# A nanobody against the regulatory protein TdiR

The starting design was a nanobody for which modelling found no dependable placement on its target, the transcriptional regulatory protein TdiR from Hyphomicrobiales.

Target sequence: MGDLRRTIAVVDDDASIRRSVGRLVNAYGFANIEYASAEAFLVRDPAVAIDCLVLDIDLGGISGIELQHRLKEAGVNLPVIFITALEDNRLRTEAEREGCIAYLRKPFAGSVLIAAIKKALGL

Starting nanobody: QVQLQESGGGLVQAGGSLRLSCAASGYTVSKYINGWYRQAPGKEREFVAAIFDGGTTYYADSVKGRFTISRDNAKNTVYLQMNSLKPEDTAVYYCAANVLGPYWKAYWGQGTQVTVSS

Predicted complex (target, then binder):
Amino acid sequence: MGDLRRTIAVVDDDASIRRSVGRLVNAYGFANIEYASAEAFLVRDPAVAIDCLVLDIDLGGISGIELQHRLKEAGVNLPVIFITALEDNRLRTEAEREGCIAYLRKPFAGSVLIAAIKKALGL
Amino acid sequence: QVQLQESGGGLVQAGGSLRLSCAASGYTVSKYINGWYRQAPGKEREFVAAIFDGGTTYYADSVKGRFTISRDNAKNTVYLQMNSLKPEDTAVYYCAANVLGPYWKAYWGQGTQVTVSS
């Protein structure tokens, strides 16, 4: 069975954030897959297609920034939107240097996240 | 070219132990993510365990505390020690190298059957 919907992966160790983002992207017609850690994302079945990554920076293990680095080193062209509660301009600068689509501070408006996702997908 | 060959599967009673081996060639196991996945009849393939390039390990909740992934860099081999086996662990077990190259490719072995009887 084919699924023509674009799939948004959400990587955040906060279950409430994963649920909220998931509901939001579903409401806009996107599929959603949740991961509680960067490690969980990295070991996912590669047959599962992901079109955009919504990625928390402070994950407790491999950080979101380190995950972005690994994806870039592997040559993976997966658009990344960071979300974070951290107030560190150095992290923003590093994320933007690596070419993220957007960098959003928590709490963020759902409309801002959806706009970033649409930009990531070329919509 | 990357090749992965699993061995060590078999029939074992519940509560027993098995050690799976995955001999790798065509890449250096210590430089990539290596893992074990399993597929029971009629089910989707699921993640079991991984060992990362830095040596950190990661496990599915269903096997945590019972299974241990390890590697022997001199033999270029990855292991899965499975203890306290349960009938629900019955599956074909696949070794995988998750080489995060430009295509998100995983290389898979042919699988080895593990059957746990009650």

Nothing here was measured: the structures were computed, and every effect on binding reflects how a structure prediction model judged the interface. Residues are numbered sequentially along each chain, not by an antibody scheme. All replacements were in the nanobody, and each round was built on and compared with the running best.

## The CDR2 and CDR3 loops

Round 1 made Y58→A + P102→I, in CDR2 and CDR3 respectively, where neither residue had an assignable partner. The pair was predicted to diminish binding. The variant also lacked a reliable placement, so contacts could not explain the result.

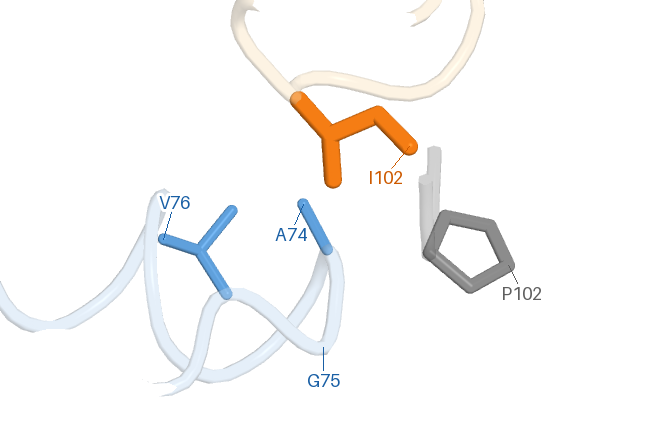
P102→I near target A74, G75 and V76, with the old binder laid onto the new pose; in the close-ups the old side chain is gray, the new one orange and the target's residues blue. Only one of the repeated predictions is pictured each time, with dashes for its possible hydrogen bonds; the discussion ignores those that don't recur across predictions.

Round 2 combined F52→R in CDR2 + P102→I, again with no known contacts to start from. By the model, this variant was less likely to bind. Its position stayed uncertain, and the effect of the new charge could not be separated from the loss of proline.

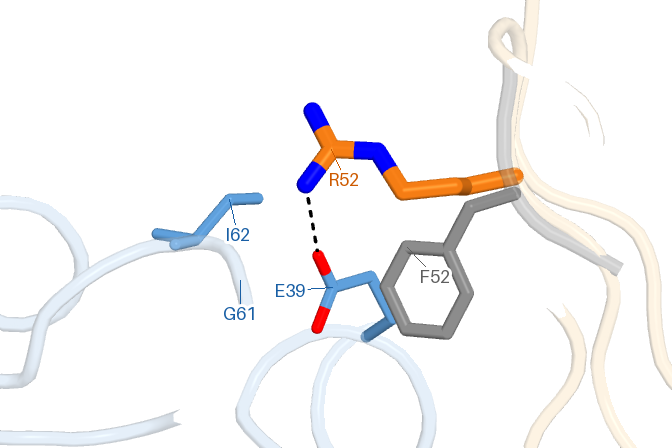
F52→R near target E39, G61 and I62, with the old binder laid onto the new pose.

Round 3 tried D53→P in CDR2 + L100→M in CDR3, two more residues without established partners. Together they were predicted to be damaging. No trustworthy interface emerged to show which was responsible.

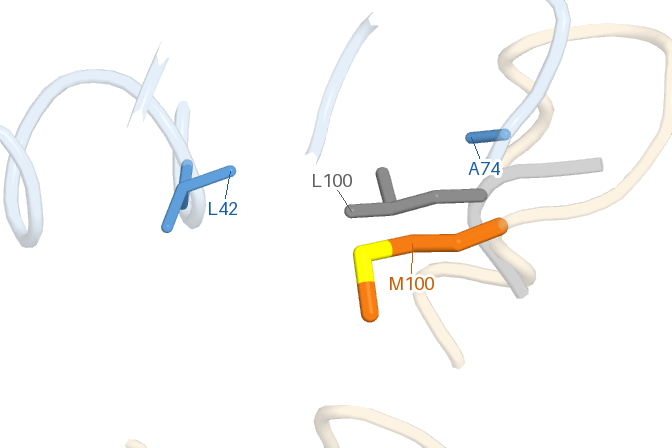
L100→M beside target L42 and A74.

Round 4 made F52→E alone, at a phenylalanine whose contacts were still undefined. The replacement was predicted to diminish binding. The nanobody remained unsettled, although the result suggested that an aromatic ring suited this position better than a carboxylate.

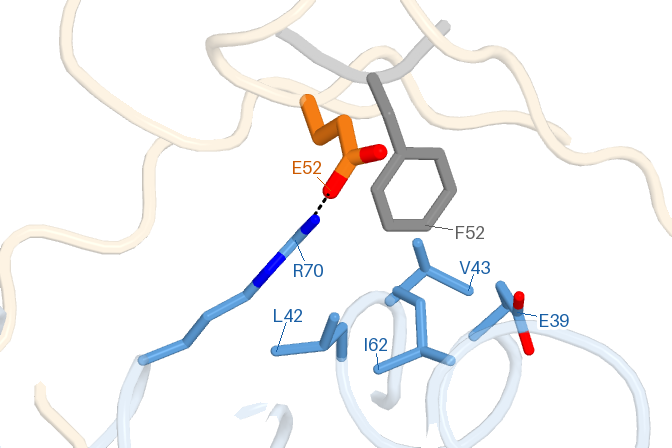
F52→E with target E39, L42, V43, I62 and R70.

Round 5 introduced G101→S + K105→L in CDR3, where neither old residue could be assigned a contact. This design was more likely to bind, by the model, and became the running best. It took up a defined position, with S101 grazing target A74 and V76 and L105 brushing target P46. Such light contacts hardly explained the gain, which may have come from a change in the loop's shape.

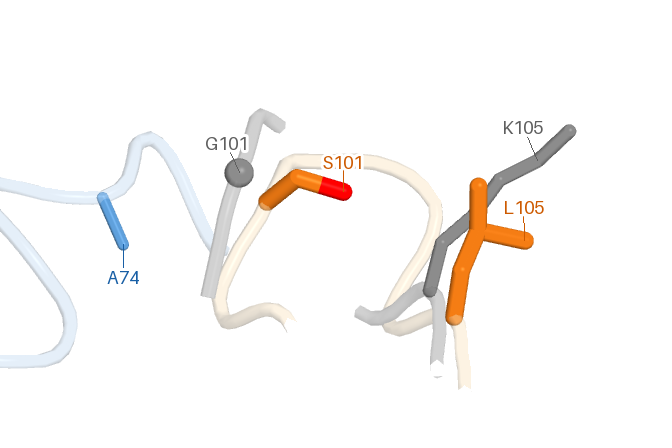
G101→S + K105→L, with target A74 drawn.

## The target's surface around V43 and G75

Round 6 made P102→Y, replacing a proline that now rested against G75 in a target loop. The change was predicted to be damaging, and the defined placement was lost. A glycine lets a compact ring approach the backbone closely, and tyrosine probably offered neither that fit nor proline's rigidity.

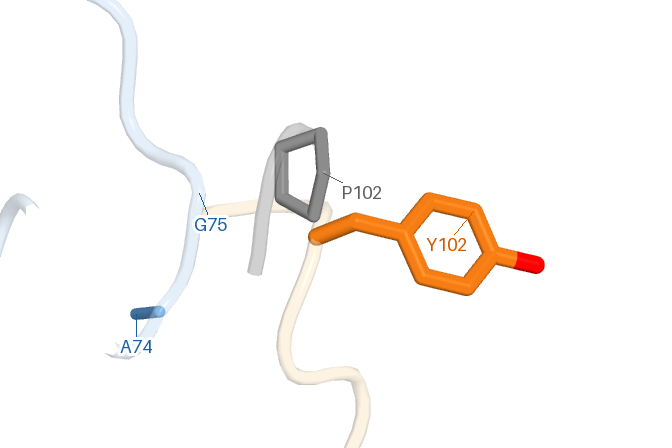
P102→Y near target A74 and G75, with the variant laid onto the earlier design's pose.

Round 7 brought Y58→N + L100→I + A106→L. Y58 had covered E39, A40 and V43 on a target helix, while in CDR3 L100 had met target L42 and A106 had met target P46. The model rated the variant far less likely to bind. It could no longer be placed with confidence, perhaps because three packing surfaces had been reshaped at once.

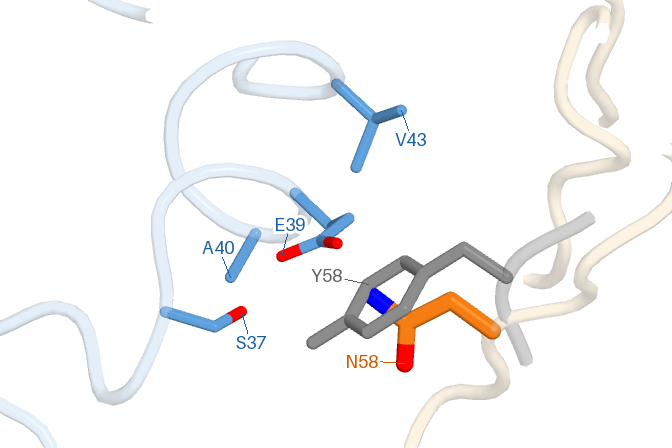
Y58→N with target S37, E39, A40 and V43.

Round 8 paired D53→F + L100→R. The aspartate had formed a salt bridge with target R70, and the leucine had leaned on target L42. Binding was predicted to diminish sharply, and the placement again became unreliable. Removing a favorable charge pair and bringing a positive charge to a nonpolar contact could each have contributed.

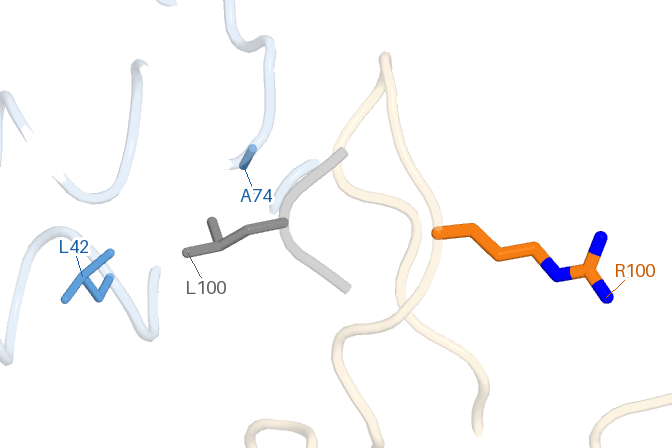
L100→R near target L42 and A74, with the variant laid onto the earlier design's pose.

Round 9 made N98→L in CDR3, where asparagine had hydrogen-bonded to the backbone of target L42. The replacement was predicted to boost binding and was carried forward. L98 settled against target V43. Burying that valine with a nonpolar side chain was apparently worth more than the hydrogen bond, which would have had to compete with water.

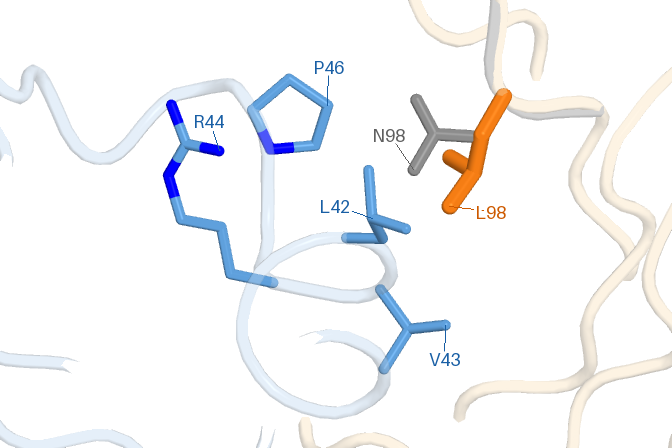
N98→L with target L42, V43, R44 and P46.

Round 10 tested A50→G in CDR2 + P102→N. A50 had just reached target V43, and P102 had lain against target G75. The pair was predicted to be damaging. G50 kept no lasting contact, and N102 only skimmed target residues A74 to N77, although the nanobody's Y58 gained a hydrogen bond to target S37. Lost packing and added flexibility may have outweighed that bond.

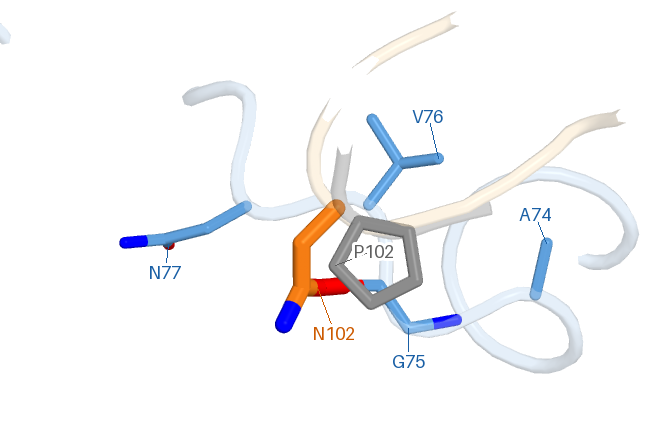
P102→N with target A74, G75, V76 and N77.

Round 11 made Y58→F + S101→G + L105→K, the latter two restoring the starting residues. Y58 had covered target E39, A40 and V43, S101 had grazed target A74 and V76, and L105 had brushed target P46. The combination was predicted to be advantageous and became the running best. F58 and K105 kept the same partners, and G101 added a faint contact with target G75. These small differences did not identify a cause, but the tyrosine hydroxyl and the round 5 replacements were evidently dispensable in this design.

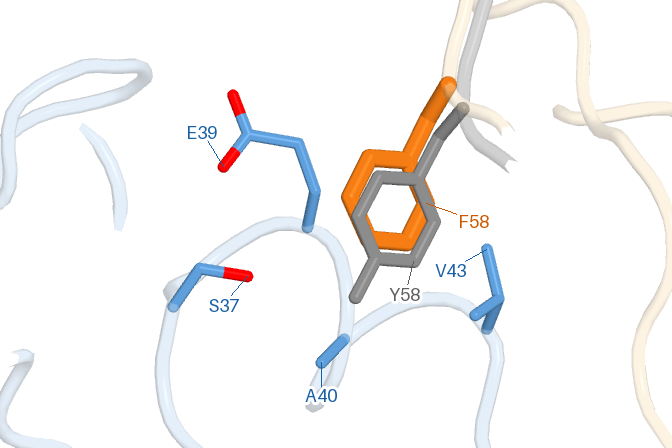
Y58→F with target S37, E39, A40 and V43.

Round 12 combined F58→L + L100→N + A106→V. F58 had spanned target E39, A40 and V43, with L100 against target L42 and A106 against target P46. By the model, the result was much less likely to bind. V106 still met P46, but L58 lost V43 and N100 merely grazed target A74. The nanobody's P102 also left target G75, and its W104 left target F41 and R44. Weaker nonpolar packing seemed to have loosened CDR3 more widely, though no single replacement could be blamed.

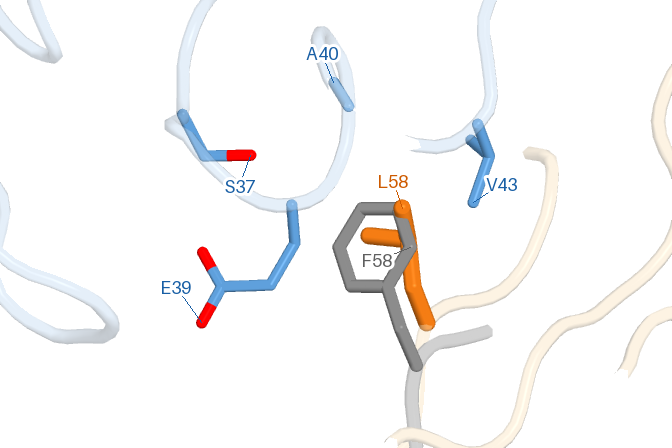
F58→L with target S37, E39, A40 and V43.

## The rim and center of the contact patch

Round 13 made T56→S in CDR2 + Y103→D in CDR3, at positions with no persistent hold on the target. The pair was predicted to boost binding, and both were kept. Neither new residue engaged the target, so the contacts left the gain unexplained.

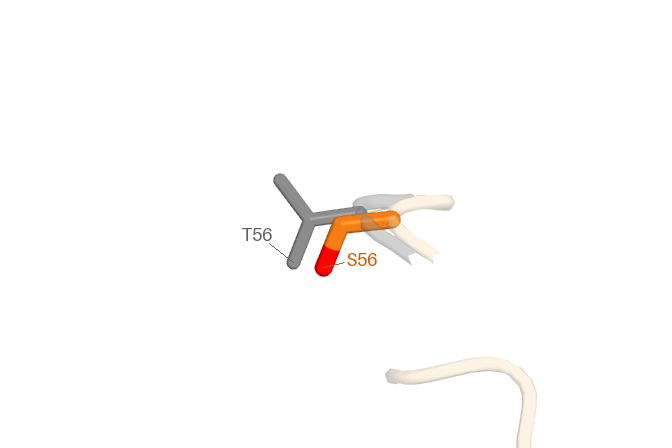
T56→S, with no target residue close enough to be drawn.

Round 14 tried D53→N + F58→W + L98→F. By then D53 was only lightly touching target R70, while F58 covered target E39, A40 and V43, and L98 also pressed on V43. The set was predicted to be severely damaging. F98 retained V43, but N53 lost its contact and W58 held only E39. The larger rings may have crowded the space around V43, and removing the negative charge may have added to the cost.

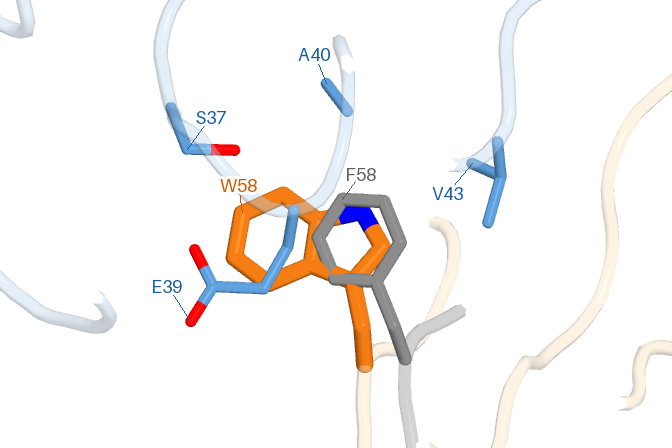
F58→W with target S37, E39, A40 and V43.

Round 15 made G101→I, where glycine had skimmed target A74, G75 and V76. The model judged this variant less likely to bind. I101 only brushed A74 and V76, and the neighboring L100 gained target V76 while losing target L42. A bulky, branched side chain probably distorted a turn that had accommodated glycine or serine.

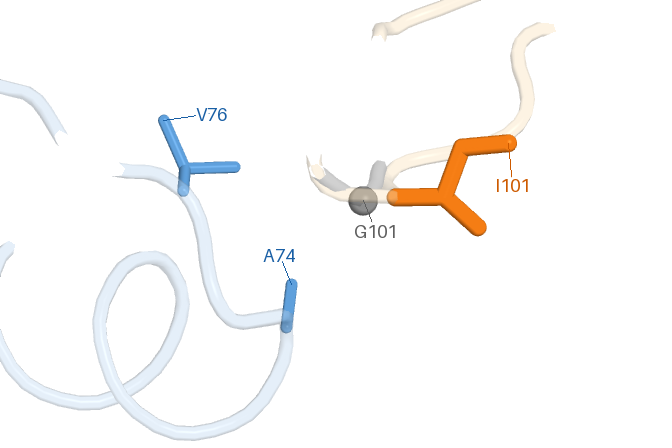
G101→I with target A74 and V76.

Round 16 made A50→P, at the alanine that just reached target V43. The replacement was predicted to diminish binding. P50 met V43 more fully and the framework residue F47 gained target A40, but the nanobody's F58 lost V43. Proline may have displaced a more useful contact or strained the backbone at the base of CDR2.

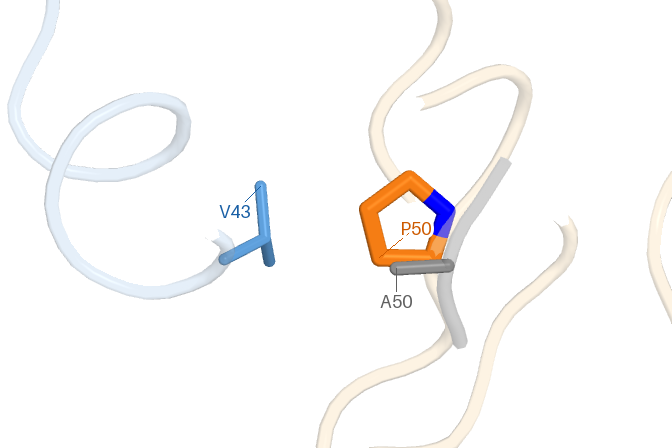
A50→P beside target V43.

Round 17 made L100→M alone, with leucine then lying against target L42 and A74. The change was predicted to be advantageous and gave a new running best. M100 gave up L42 but lay along target R70, L71, A74 and V76, where a helix runs into a loop. Its longer, unbranched chain probably followed that surface better. The same replacement had been part of the unfavorable pair in round 3, with D53→P and in a different background.

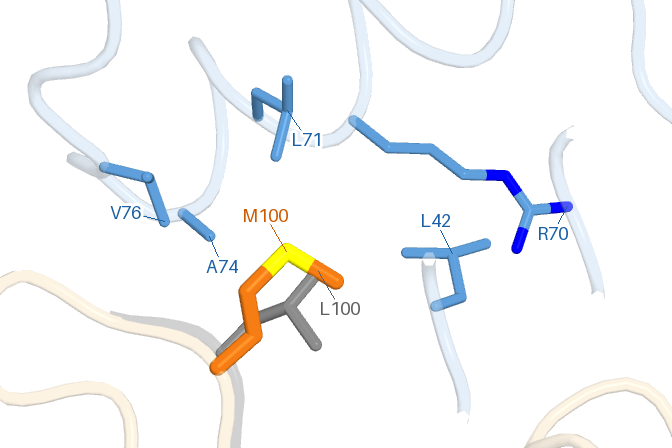
L100→M with target L42, R70, L71, A74 and V76.

Round 18 made F52→T, replacing a ring that lay across target E39, L42 and V43. The variant was far less likely to bind, by the model, and had no dependable placement. Threonine was probably too small and polar to cover that helix face, in keeping with the earlier results for charged residues here.

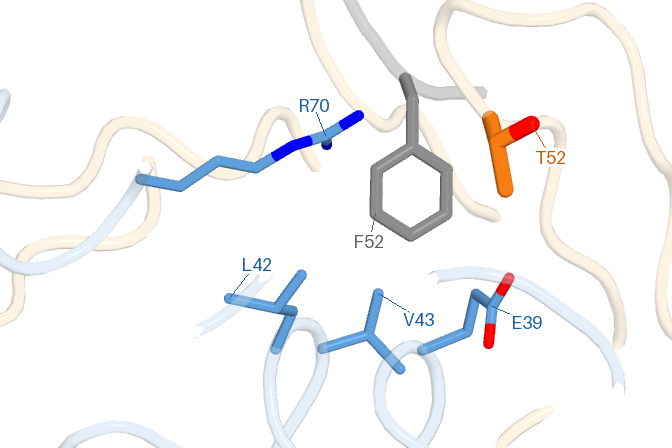
F52→T with target E39, L42, V43 and R70.

## The whole interface

The best design overall came from round 17 and carried T56→S + Y58→F + N98→L + L100→M + Y103→D. It had a confidently modelled interface and was predicted to be far more likely to bind than the start.

Final nanobody: QVQLQESGGGLVQAGGSLRLSCAASGYTVSKYINGWYRQAPGKEREFVAAIFDGGSTFYADSVKGRFTISRDNAKNTVYLQMNSLKPEDTAVYYCAALVMGPDWKAYWGQGTQVTVSS

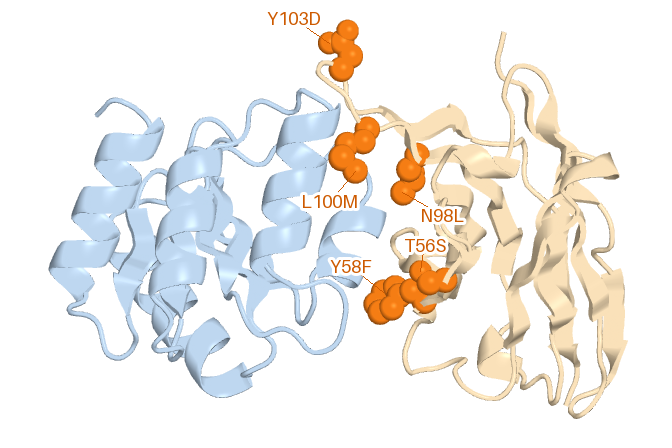
The final complex, with the target pale blue, the binder pale orange and the side chains that differ from the start as orange spheres.

The predictions favored a largely nonpolar grip centered on target V43. The nanobody's F47, F52, F58 and L98 surrounded that side chain, while framework Y37 hydrogen-bonded to its backbone. Phenylalanine suited positions 52 and 58 along the helix, and leucine was preferred to asparagine at 98. In CDR3, flexible M100 reached toward target L71, compact P102 met target G75, and A106 met target P46. W104, never varied, lay against target F41, L42, R44, P46, L71 and V76.

Replacements tested alone argued against small polar or acidic residues at nanobody position 52, proline at 50, and bulk at 101 or 102. With less certainty, since they came in combinations, the predictions also disfavored polar or charged residues at 100, removing the aspartate at 53, and shrinking or enlarging the ring at 58.